The target is a DUF6883 domain-containing protein from Alphaproteobacteria.

Target sequence: MPVLPNIDEAVVETAKISDYLLSESHPQGSTKAQYFMRFGFDASRPEEFQAAIMLHAKHNEVTASERNRFGVKHVIEGPLETPDGRNPVVRSIWFIAENEAAPRLVTVVPIGSGRQ

Starting nanobody sequence: EVQLVESGGGVVQPGGSLRLSCAASGFTVSTSSMYWYRQAAGIERELIAAILRGGITLYVDSVKGRFTISRDNSENTMYLQMNSLRAEDTGLYYCARYKNEDDISFDEDKIDSWGQGTLVTVSS

Predicted structure:
Amino acid sequence: MPVLPNIDEAVVETAKISDYLLSESHPQGSTKAQYFMRFGFDASRPEEFQAAIMLHAKHNEVTASERNRFGVKHVIEGPLETPDGRNPVVRSIWFIAENEAAPRLVTVVPIGSGRQ
Amino acid sequence: EVQLVESGGGVVQPGGSLRLSCAASGFTVSTSSMYWYRQAAGIERELIAAILRGGITLYVDSVKGRFTISRDNSENTMYLQMNSLRAEDTGLYYCARYKNEDDISFDEDKIDSWGQGTLVTVSS
């Protein structure tokens, strides 16, 4: 059962949340922000989104991994627990750099209809 | 139109330093994964450093500890600070971008934008 390695040390940077994933002013991030805020996340409380991403990573299996000379990319797909309870399916991308232990969040991507 | 323009190359003695710049237009540097490649004479271009979207910085072993990749969003510019330069660092340095904000890649064939390159010569 593939689980994200070293998940208890995983890092979700607050700046990634407030400056990109929940930022309506960011040119490439605003569509994602609108999506996640529609489910009840609030940019003024980034810790709720951070916690939801951590639960998503802990509760879902790694669906793909790709090793390269810099480390390993892991892809996790599954429900994201949202404040409004609709819990859409998302894809999170994590990277564990060579010679480092902690997975770092790269991004979170809405998956189409969320029900495949 | 996406453009990447490198500058800052030159001739430097071993042990010296240079800072390369990659000025970007047509996109925001903070939203893309960006890379430095170098090409020595007679060799295929090689990836040497990356700054992933989200700020993760990565280096090949031969430059780790000597080179630092960074970006300045107010100038929309990526930098490569090169310290303790060696003769084997001589080459043409390119900046590059991978546009897919929903993934990361280290494959050269996924690069969608390249600069023209700036020459670094390390010689006595």
């Amino acid at each position: 059962m593939p689980v994200l390695p070293n998940i208890d040390e995983a890092v979700v940077e607050t700046a990634k949340i407030s400056d990109y994933l929940l930022s309506e002013s960011h040119p490439q991030g605003s569509t994602k922000a609108q999506y996640f805020m529609r489910f009840g996340f609030d940019a003024s409380r980034p810790e709720e989104f951070q916690a939801a991403i951590m639960l998503h990573a802990k509760h879902n299996e790694v669906t793909a991994s790709e090793r390269n000379r810099f480390g390993v990319k892991h892809v996790i797909e599954g429900p994201l627990e949202t404040p409004d309870g609709r819990n859409p399916v998302v894809r999170s991308i994590w990277f564990i750099a060579e010679n480092e232990a902690a997975p770092r969040l790269v991004t979170v991507v809405p998956i189409g209809s969320g029900r495949q | 139109e996406v453009q990447l323009v490198e500058s800052g190359g030159g001739v430097v003695q071993p042990g010296g330093s240079l800072r390369l710049s990659c000025a970007a237009s047509g996109f925001t540097v903070s939203t893309s994964s960006m890379y430095w490649y170098r090409q020595a004479a007679g060799i295929e271009r090689e990836l040497i450093a990356a700054i992933l979207r989200g700020g993760i910085t990565l280096y090949v072993d031969s430059v780790k500890g000597r080179f630092t990749i960074s970006r300045d969003n107010s100038e929309n510019t990526m930098y490569l600070q090169m310290n303790s330069l060696r003769a084997e660092d001589t080459g043409l340095y390119y900046c590059a971008r991978y546009k897919n904000e929903d993934d990361i890649s280290f494959d050269e064939d996924k690069i969608d934008s390249w600069g023209q390159g700036t020459l670094v010569t390390v010689s006595s």

All structures and binding effects here come from computation, not measurement.

Candidate 1 makes K99T and E101D in the binder's CDR3 (numbering is sequential along each chain). Predicted affinity declines from the reference, the best design so far, which here is the starting nanobody. Binder E101 hydrogen-bonds to target Y20 and rests against target Q28, while the shorter D101 only grazes that area, so lost reach may be the cost in this pose. Binder R53 also stops packing against target Y20. Neither K99 nor T99 makes steady contact.

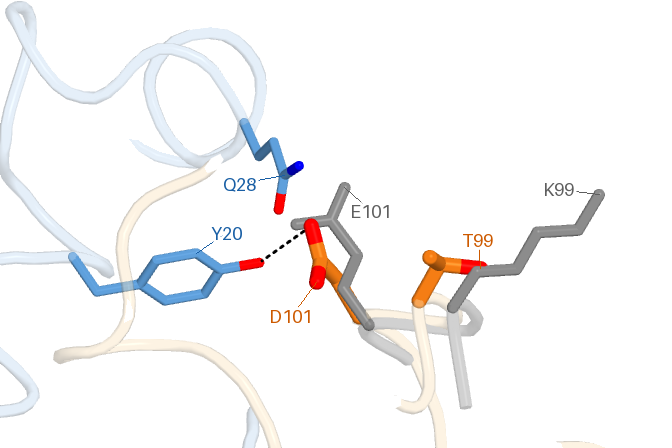
E101D and K99T with target Y20 and Q28, showing old side chains in gray, new ones in orange and target residues in blue. Here and below, any dashes link polar atoms that lie close in one sampled model; the text follows the consensus of the predictions, so the two can differ.

Candidate 2, bearing E101Y and I104L in CDR3, is predicted to stick to the target far worse than the reference. Binder I104 normally sits against target K73, F95 and V106, a largely hydrophobic surface. The variant cannot be placed reliably, so its contacts are unknown and neither edit can be singled out.

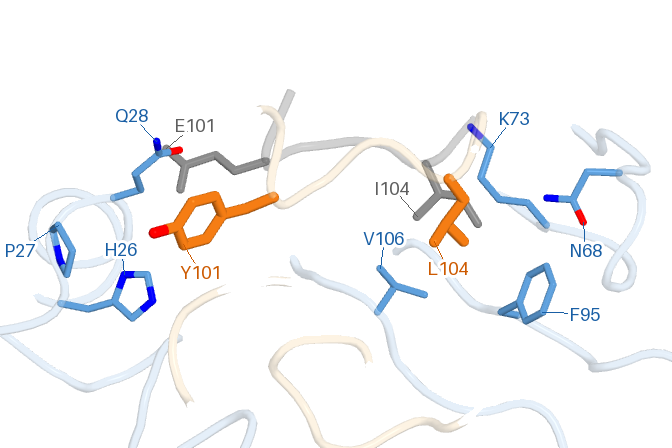
I104L and E101Y with target H26, Q28, N68, K73, F95 and V106.

Candidate 3 is D102S, in CDR3. Between it and the reference, neither is the better predicted binder. Serine keeps the contact with target V109 but gives up the salt bridge to target K32, suggesting that this charge pair adds little here. The edit is not kept.

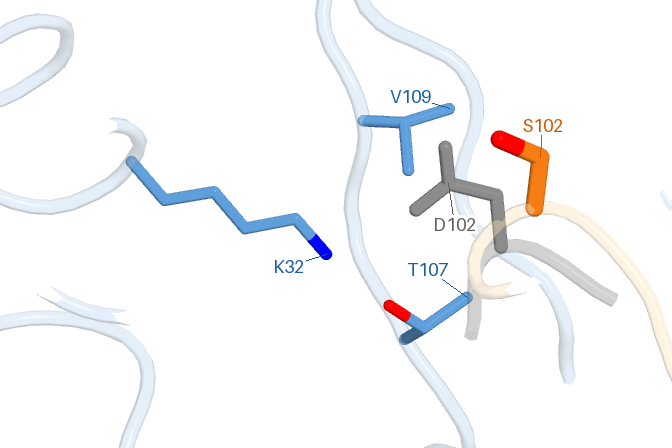
D102S with target K32, T107 and V109.

Candidate 4, L58W with I104R, versus the reference: far weaker in prediction. Binder L58, in CDR2, lies against target F70 and F95, sharing F95 with binder I104. No dependable pose emerges. A bulky indole or a buried charge could each disrupt this aromatic patch.

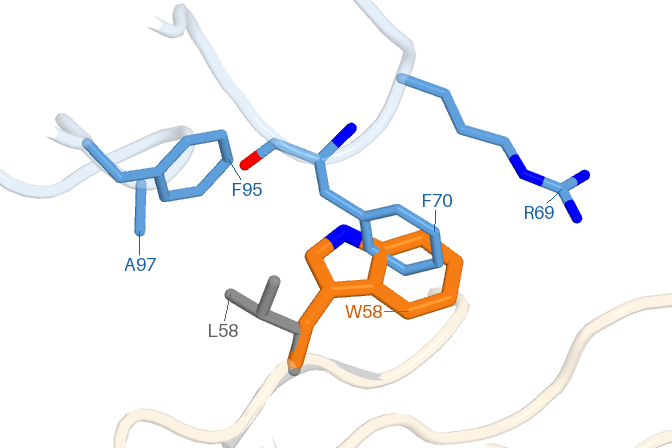
L58W laid onto the reference pose, with target R69, F70, F95 and A97.

For candidate 5, T31Y with D102R, predicted binding stays about the same. In CDR1, binder T31 touches target H26 and hydrogen-bonds to Q28; tyrosine trades that bond for packing across target Y20, H26, Q28 and G29. Binder R102 exchanges the target K32 salt bridge for a hydrogen bond to the backbone of target P110, but approaches the like charge of target R91. Binder R53 loses its hydrogen bond to target Y20. Gains and losses may cancel, and the reference stands.

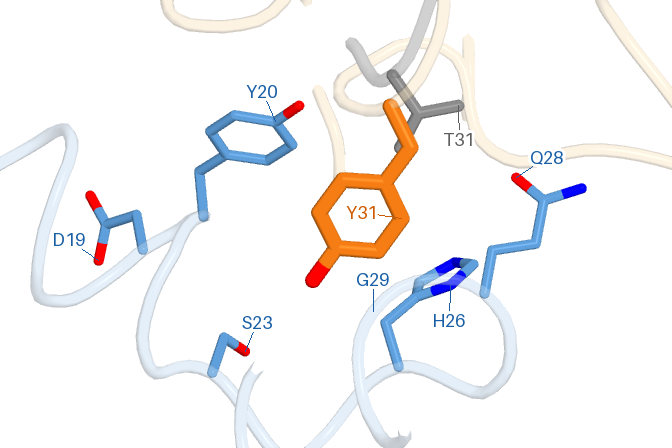
T31Y with target D19, Y20, S23, H26, Q28 and G29.

Candidate 6 pairs I56K with E101D. Predicted affinity improves over the reference. In CDR2, K56 keeps isoleucine's packing against target R104 and adds a salt bridge to target E100. The pose shifts, and binder D101 now hydrogen-bonds to target Y20 and T107 and takes over the target K32 salt bridge from binder D102. Binder T31 gains contact with target D19 and swaps its packing on H26 for a backbone hydrogen bond, while binder R53 moves its hydrogen bond from target Y20 to Q28.

The aspartate that hardly engages in candidate 1 thus seems well placed in this pose, although the credit cannot be divided. Both edits enter the reference.

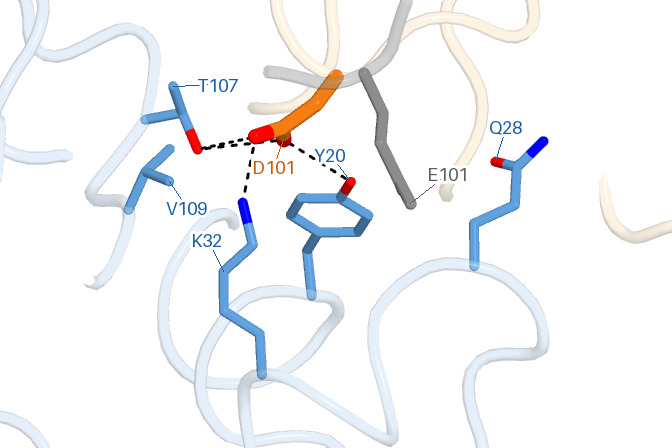
E101D with target Y20, Q28, K32, T107 and V109.

Candidate 7, bearing G54R in CDR2, is expected to hold the target far less well than the reference. Binder G54 just brushes target E13 and K16, and the variant finds no convincing pose. There may be little room for a side chain, or the loop may need glycine's backbone freedom.

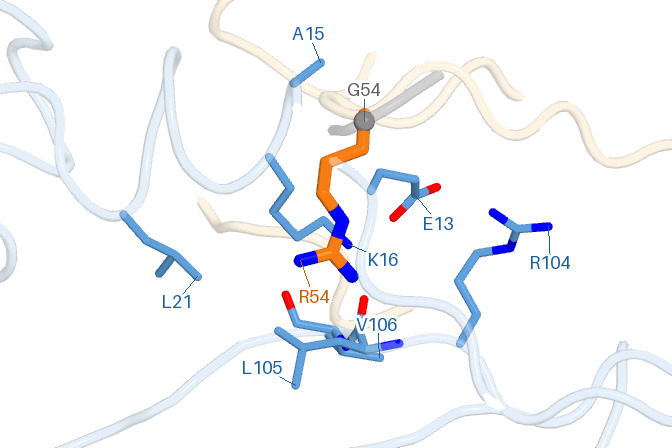
G54R laid onto the reference pose, with target E13, A15, K16 and R104.

Candidate 8 is D103S, in CDR3. Of the two designs, the reference is by far the better predicted binder. Binder D103 pairs with target K73 in the starting design but now only skims target V106. That slight contact does not explain the loss, and the variant has no reliable pose to inspect.

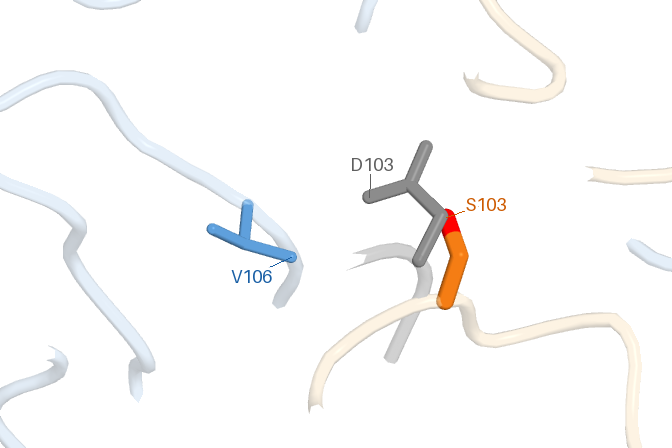
D103S with target V106.

Candidate 9, G54D with K99P, versus the reference: weaker, as modelled. Binder D54 forms salt bridges with target K16 and R104 but sits near the like charge of target E13. Binder R53 loses hydrogen bonds to target K16 and Q28, binder T31 leaves target D19, and P99 lacks lysine's faint contact with target Q28. Either removing glycine or adding proline could distort a loop enough to outweigh the new charge pairs.

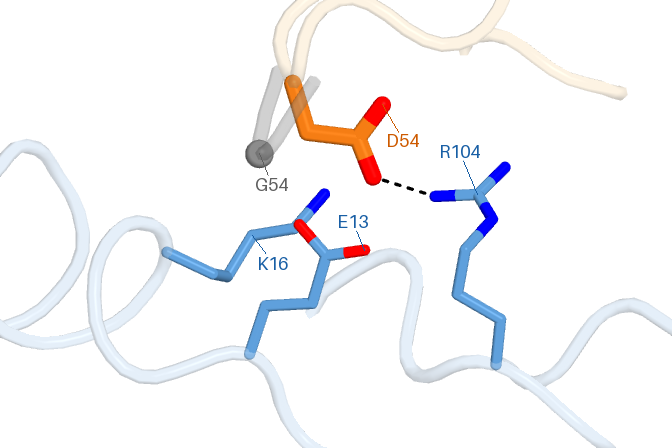
G54D with target E13, K16 and R104.

For candidate 10, I104F, predicted binding deteriorates sharply. Phenylalanine retains the backbone hydrogen bond to target N68 and the packing against target F95 and V106, but loses contact with target K73. The site appears to select for shape as well as hydrophobicity.

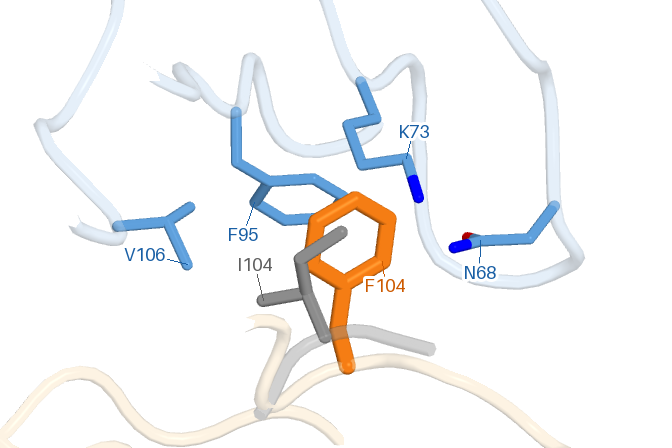
I104F with target N68, K73, F95 and V106.

Candidate 11 makes D102F. Predicted affinity falls far below the reference. Since the pose shift, binder D102 forms a salt bridge with target K73, which phenylalanine cannot supply, and the variant has no trustworthy placement. Serine and arginine are tolerated in the starting pose, so the loss may reflect the acid's new role, the ring's bulk, or both.

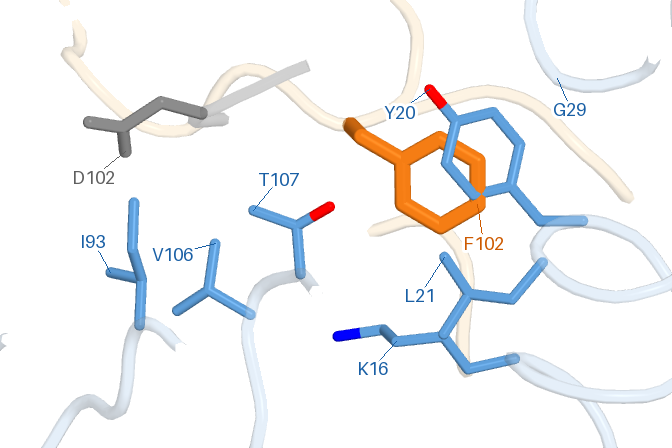
D102F laid onto the reference pose, with target K16, Y20, I93, V106 and T107.

Candidate 12, bearing G54N and I104R, is predicted to stick much worse than the reference. It yields no reliable pose. The edits replace the glycine near target E13 and K16 and put a positive charge where binder I104 meets target K73, F95 and V106. Either could be responsible.

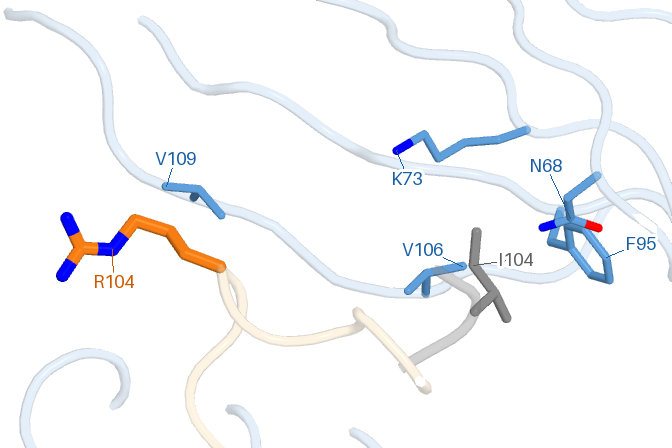
I104R laid onto the reference pose, with target N68, K73, F95, V106 and V109.

Candidate 13 is I104L alone. Of the two designs, the reference is computed to bind far better. Leucine keeps the backbone bond to target N68 and the packing against target K73, F95 and V106, so the contacts leave the drop unexplained. One possibility is that branching at the β-carbon, which isoleucine has and leucine and phenylalanine lack, helps shape the loop.

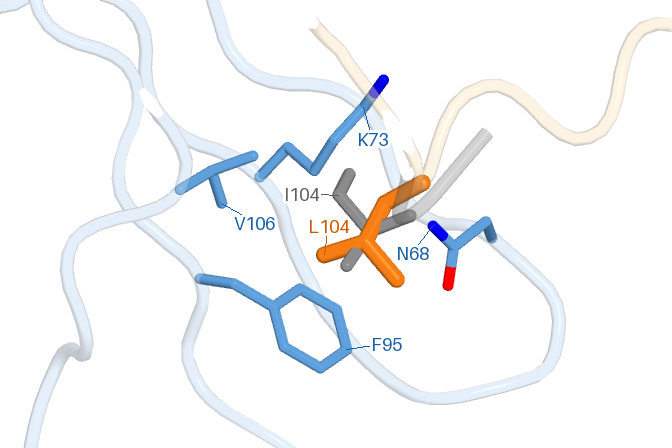
I104L with target N68, K73, F95 and V106.

Candidate 14, I104V with S105D, versus the reference: stronger in prediction. Valine is smaller but still β-branched, and keeps all of isoleucine's partners. Binder S105 has no steady contact, whereas D105 lightly touches target K73 and may add electrostatic attraction. Binder R53 loses its hydrogen bond to target Q28. The result fits the branching idea without isolating either edit, and both are carried forward.

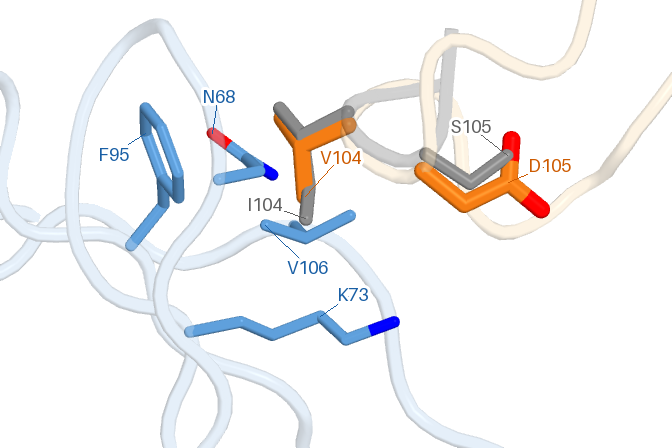
I104V and S105D with target N68, K73, F95 and V106.

For candidate 15, G55R in CDR2 with F106Q in CDR3, modelled binding deteriorates greatly. Binder G55 only grazes target E13, while R55 makes a backbone hydrogen bond to it. Binder Q106 still lies against target N68 and F70 and adds a hydrogen bond to N68, and binder R53 regains its bond to target Q28. Losing aromatic packing against target F70, or the glycine's flexibility, may cost more than these bonds return.

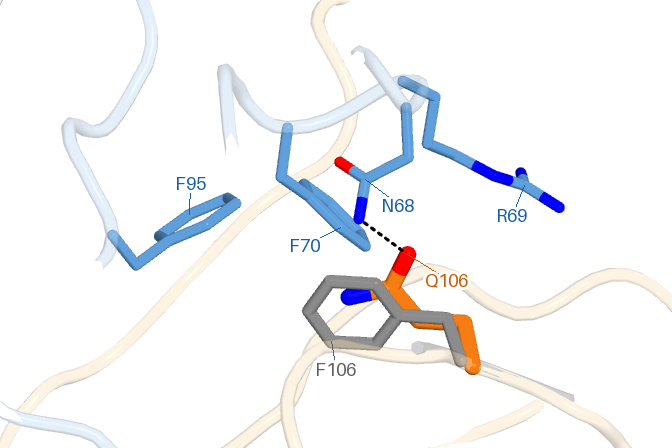
F106Q with target N68, R69, F70 and F95.

Candidate 16 makes K99T alone. Predicted affinity improves over the reference. Lysine scarcely reaches target Q28, whereas the compact threonine settles against it, which plausibly supplies the gain. In candidate 1, with another edit alongside and before the pose shift, T99 makes no such contact, so its value seems to depend on context. K99T joins the reference.

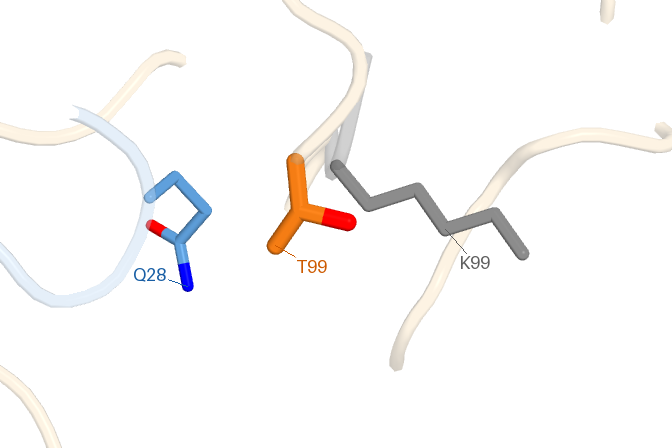
K99T with target Q28.

Candidate 17, bearing G54L and D102E, is expected to hold the target far worse than the reference. Binder E102 preserves the salt bridge to target K73 and the contact with target I93. Binder L54 packs against target A15 and K16, but binder R53 loses its backbone bond to K16, and binder T31 loses its contacts with target D19 and H26. Similar losses accompany G54D, casting suspicion on replacing the glycine, though the longer acid may also contribute.

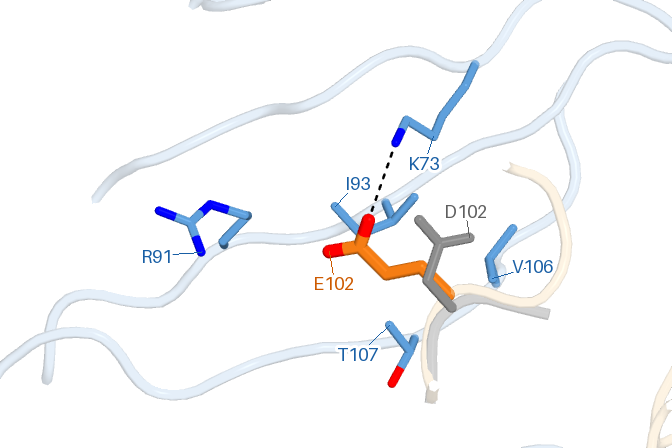
D102E with target K73, R91, I93, V106 and T107.

Candidate 18 combines L58I and F106Y. Between it and the reference, the reference is much the better predicted binder. Binder L58 and F106 both press against target F70, with L58 also meeting target F95 and F106 meeting target N68. The variant cannot be placed with confidence. This patch may not accept a moved branch or an added hydroxyl, but the two effects are not separated.

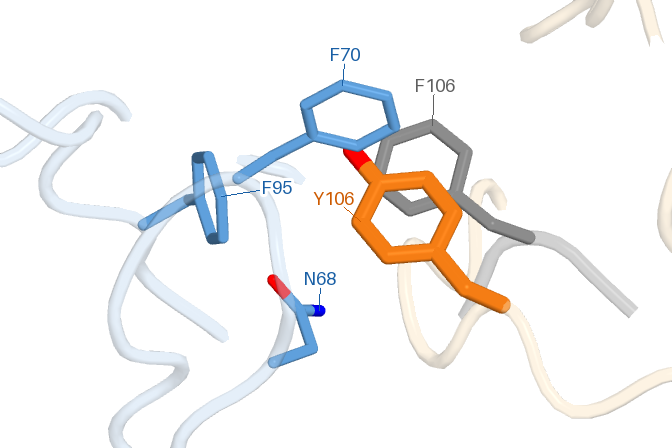
F106Y with target N68, F70 and F95.

The best design overall is candidate 16, carrying I56K, K99T, E101D, I104V and S105D. It is predicted to bind far better than the start, with a confidently modelled interface.

Final sequence: EVQLVESGGGVVQPGGSLRLSCAASGFTVSTSSMYWYRQAAGIERELIAAILRGGKTLYVDSVKGRFTISRDNSENTMYLQMNSLRAEDTGLYYCARYTNDDDVDFDEDKIDSWGQGTLVTVSS

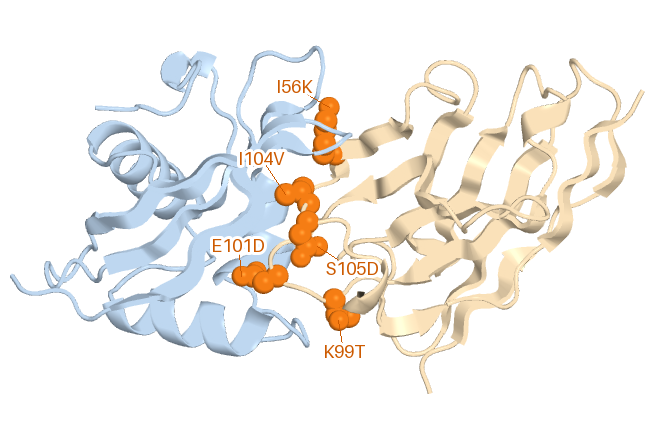
The whole final complex, with the target pale blue, the binder pale orange and side chains that differ from the start as orange spheres.

The predictions favor a closely fitted hydrophobic patch, with binder L47, L58, V60 and F106 around target F70. They also favor a β-branched residue at binder position 104, against target K73, F95 and V106; valine together with D105 does best.

Around that patch, they favor complementary charges: binder K56 for target E100, binder D102 for target K73, and binder D101 for target K32, with hydrogen bonds to target Y20 and T107. A compact binder T99 suits target Q28, while binder T31 meets target D19 and H26 and binder R53 meets target K16 and Y20.

On the binder, the predictions argue against leucine or phenylalanine at 104, phenylalanine at 102, and replacing G54 or D103, slight as their contacts are. Arginine at 104 and changes to G55, L58 or F106 also look risky, although that evidence comes only from paired edits.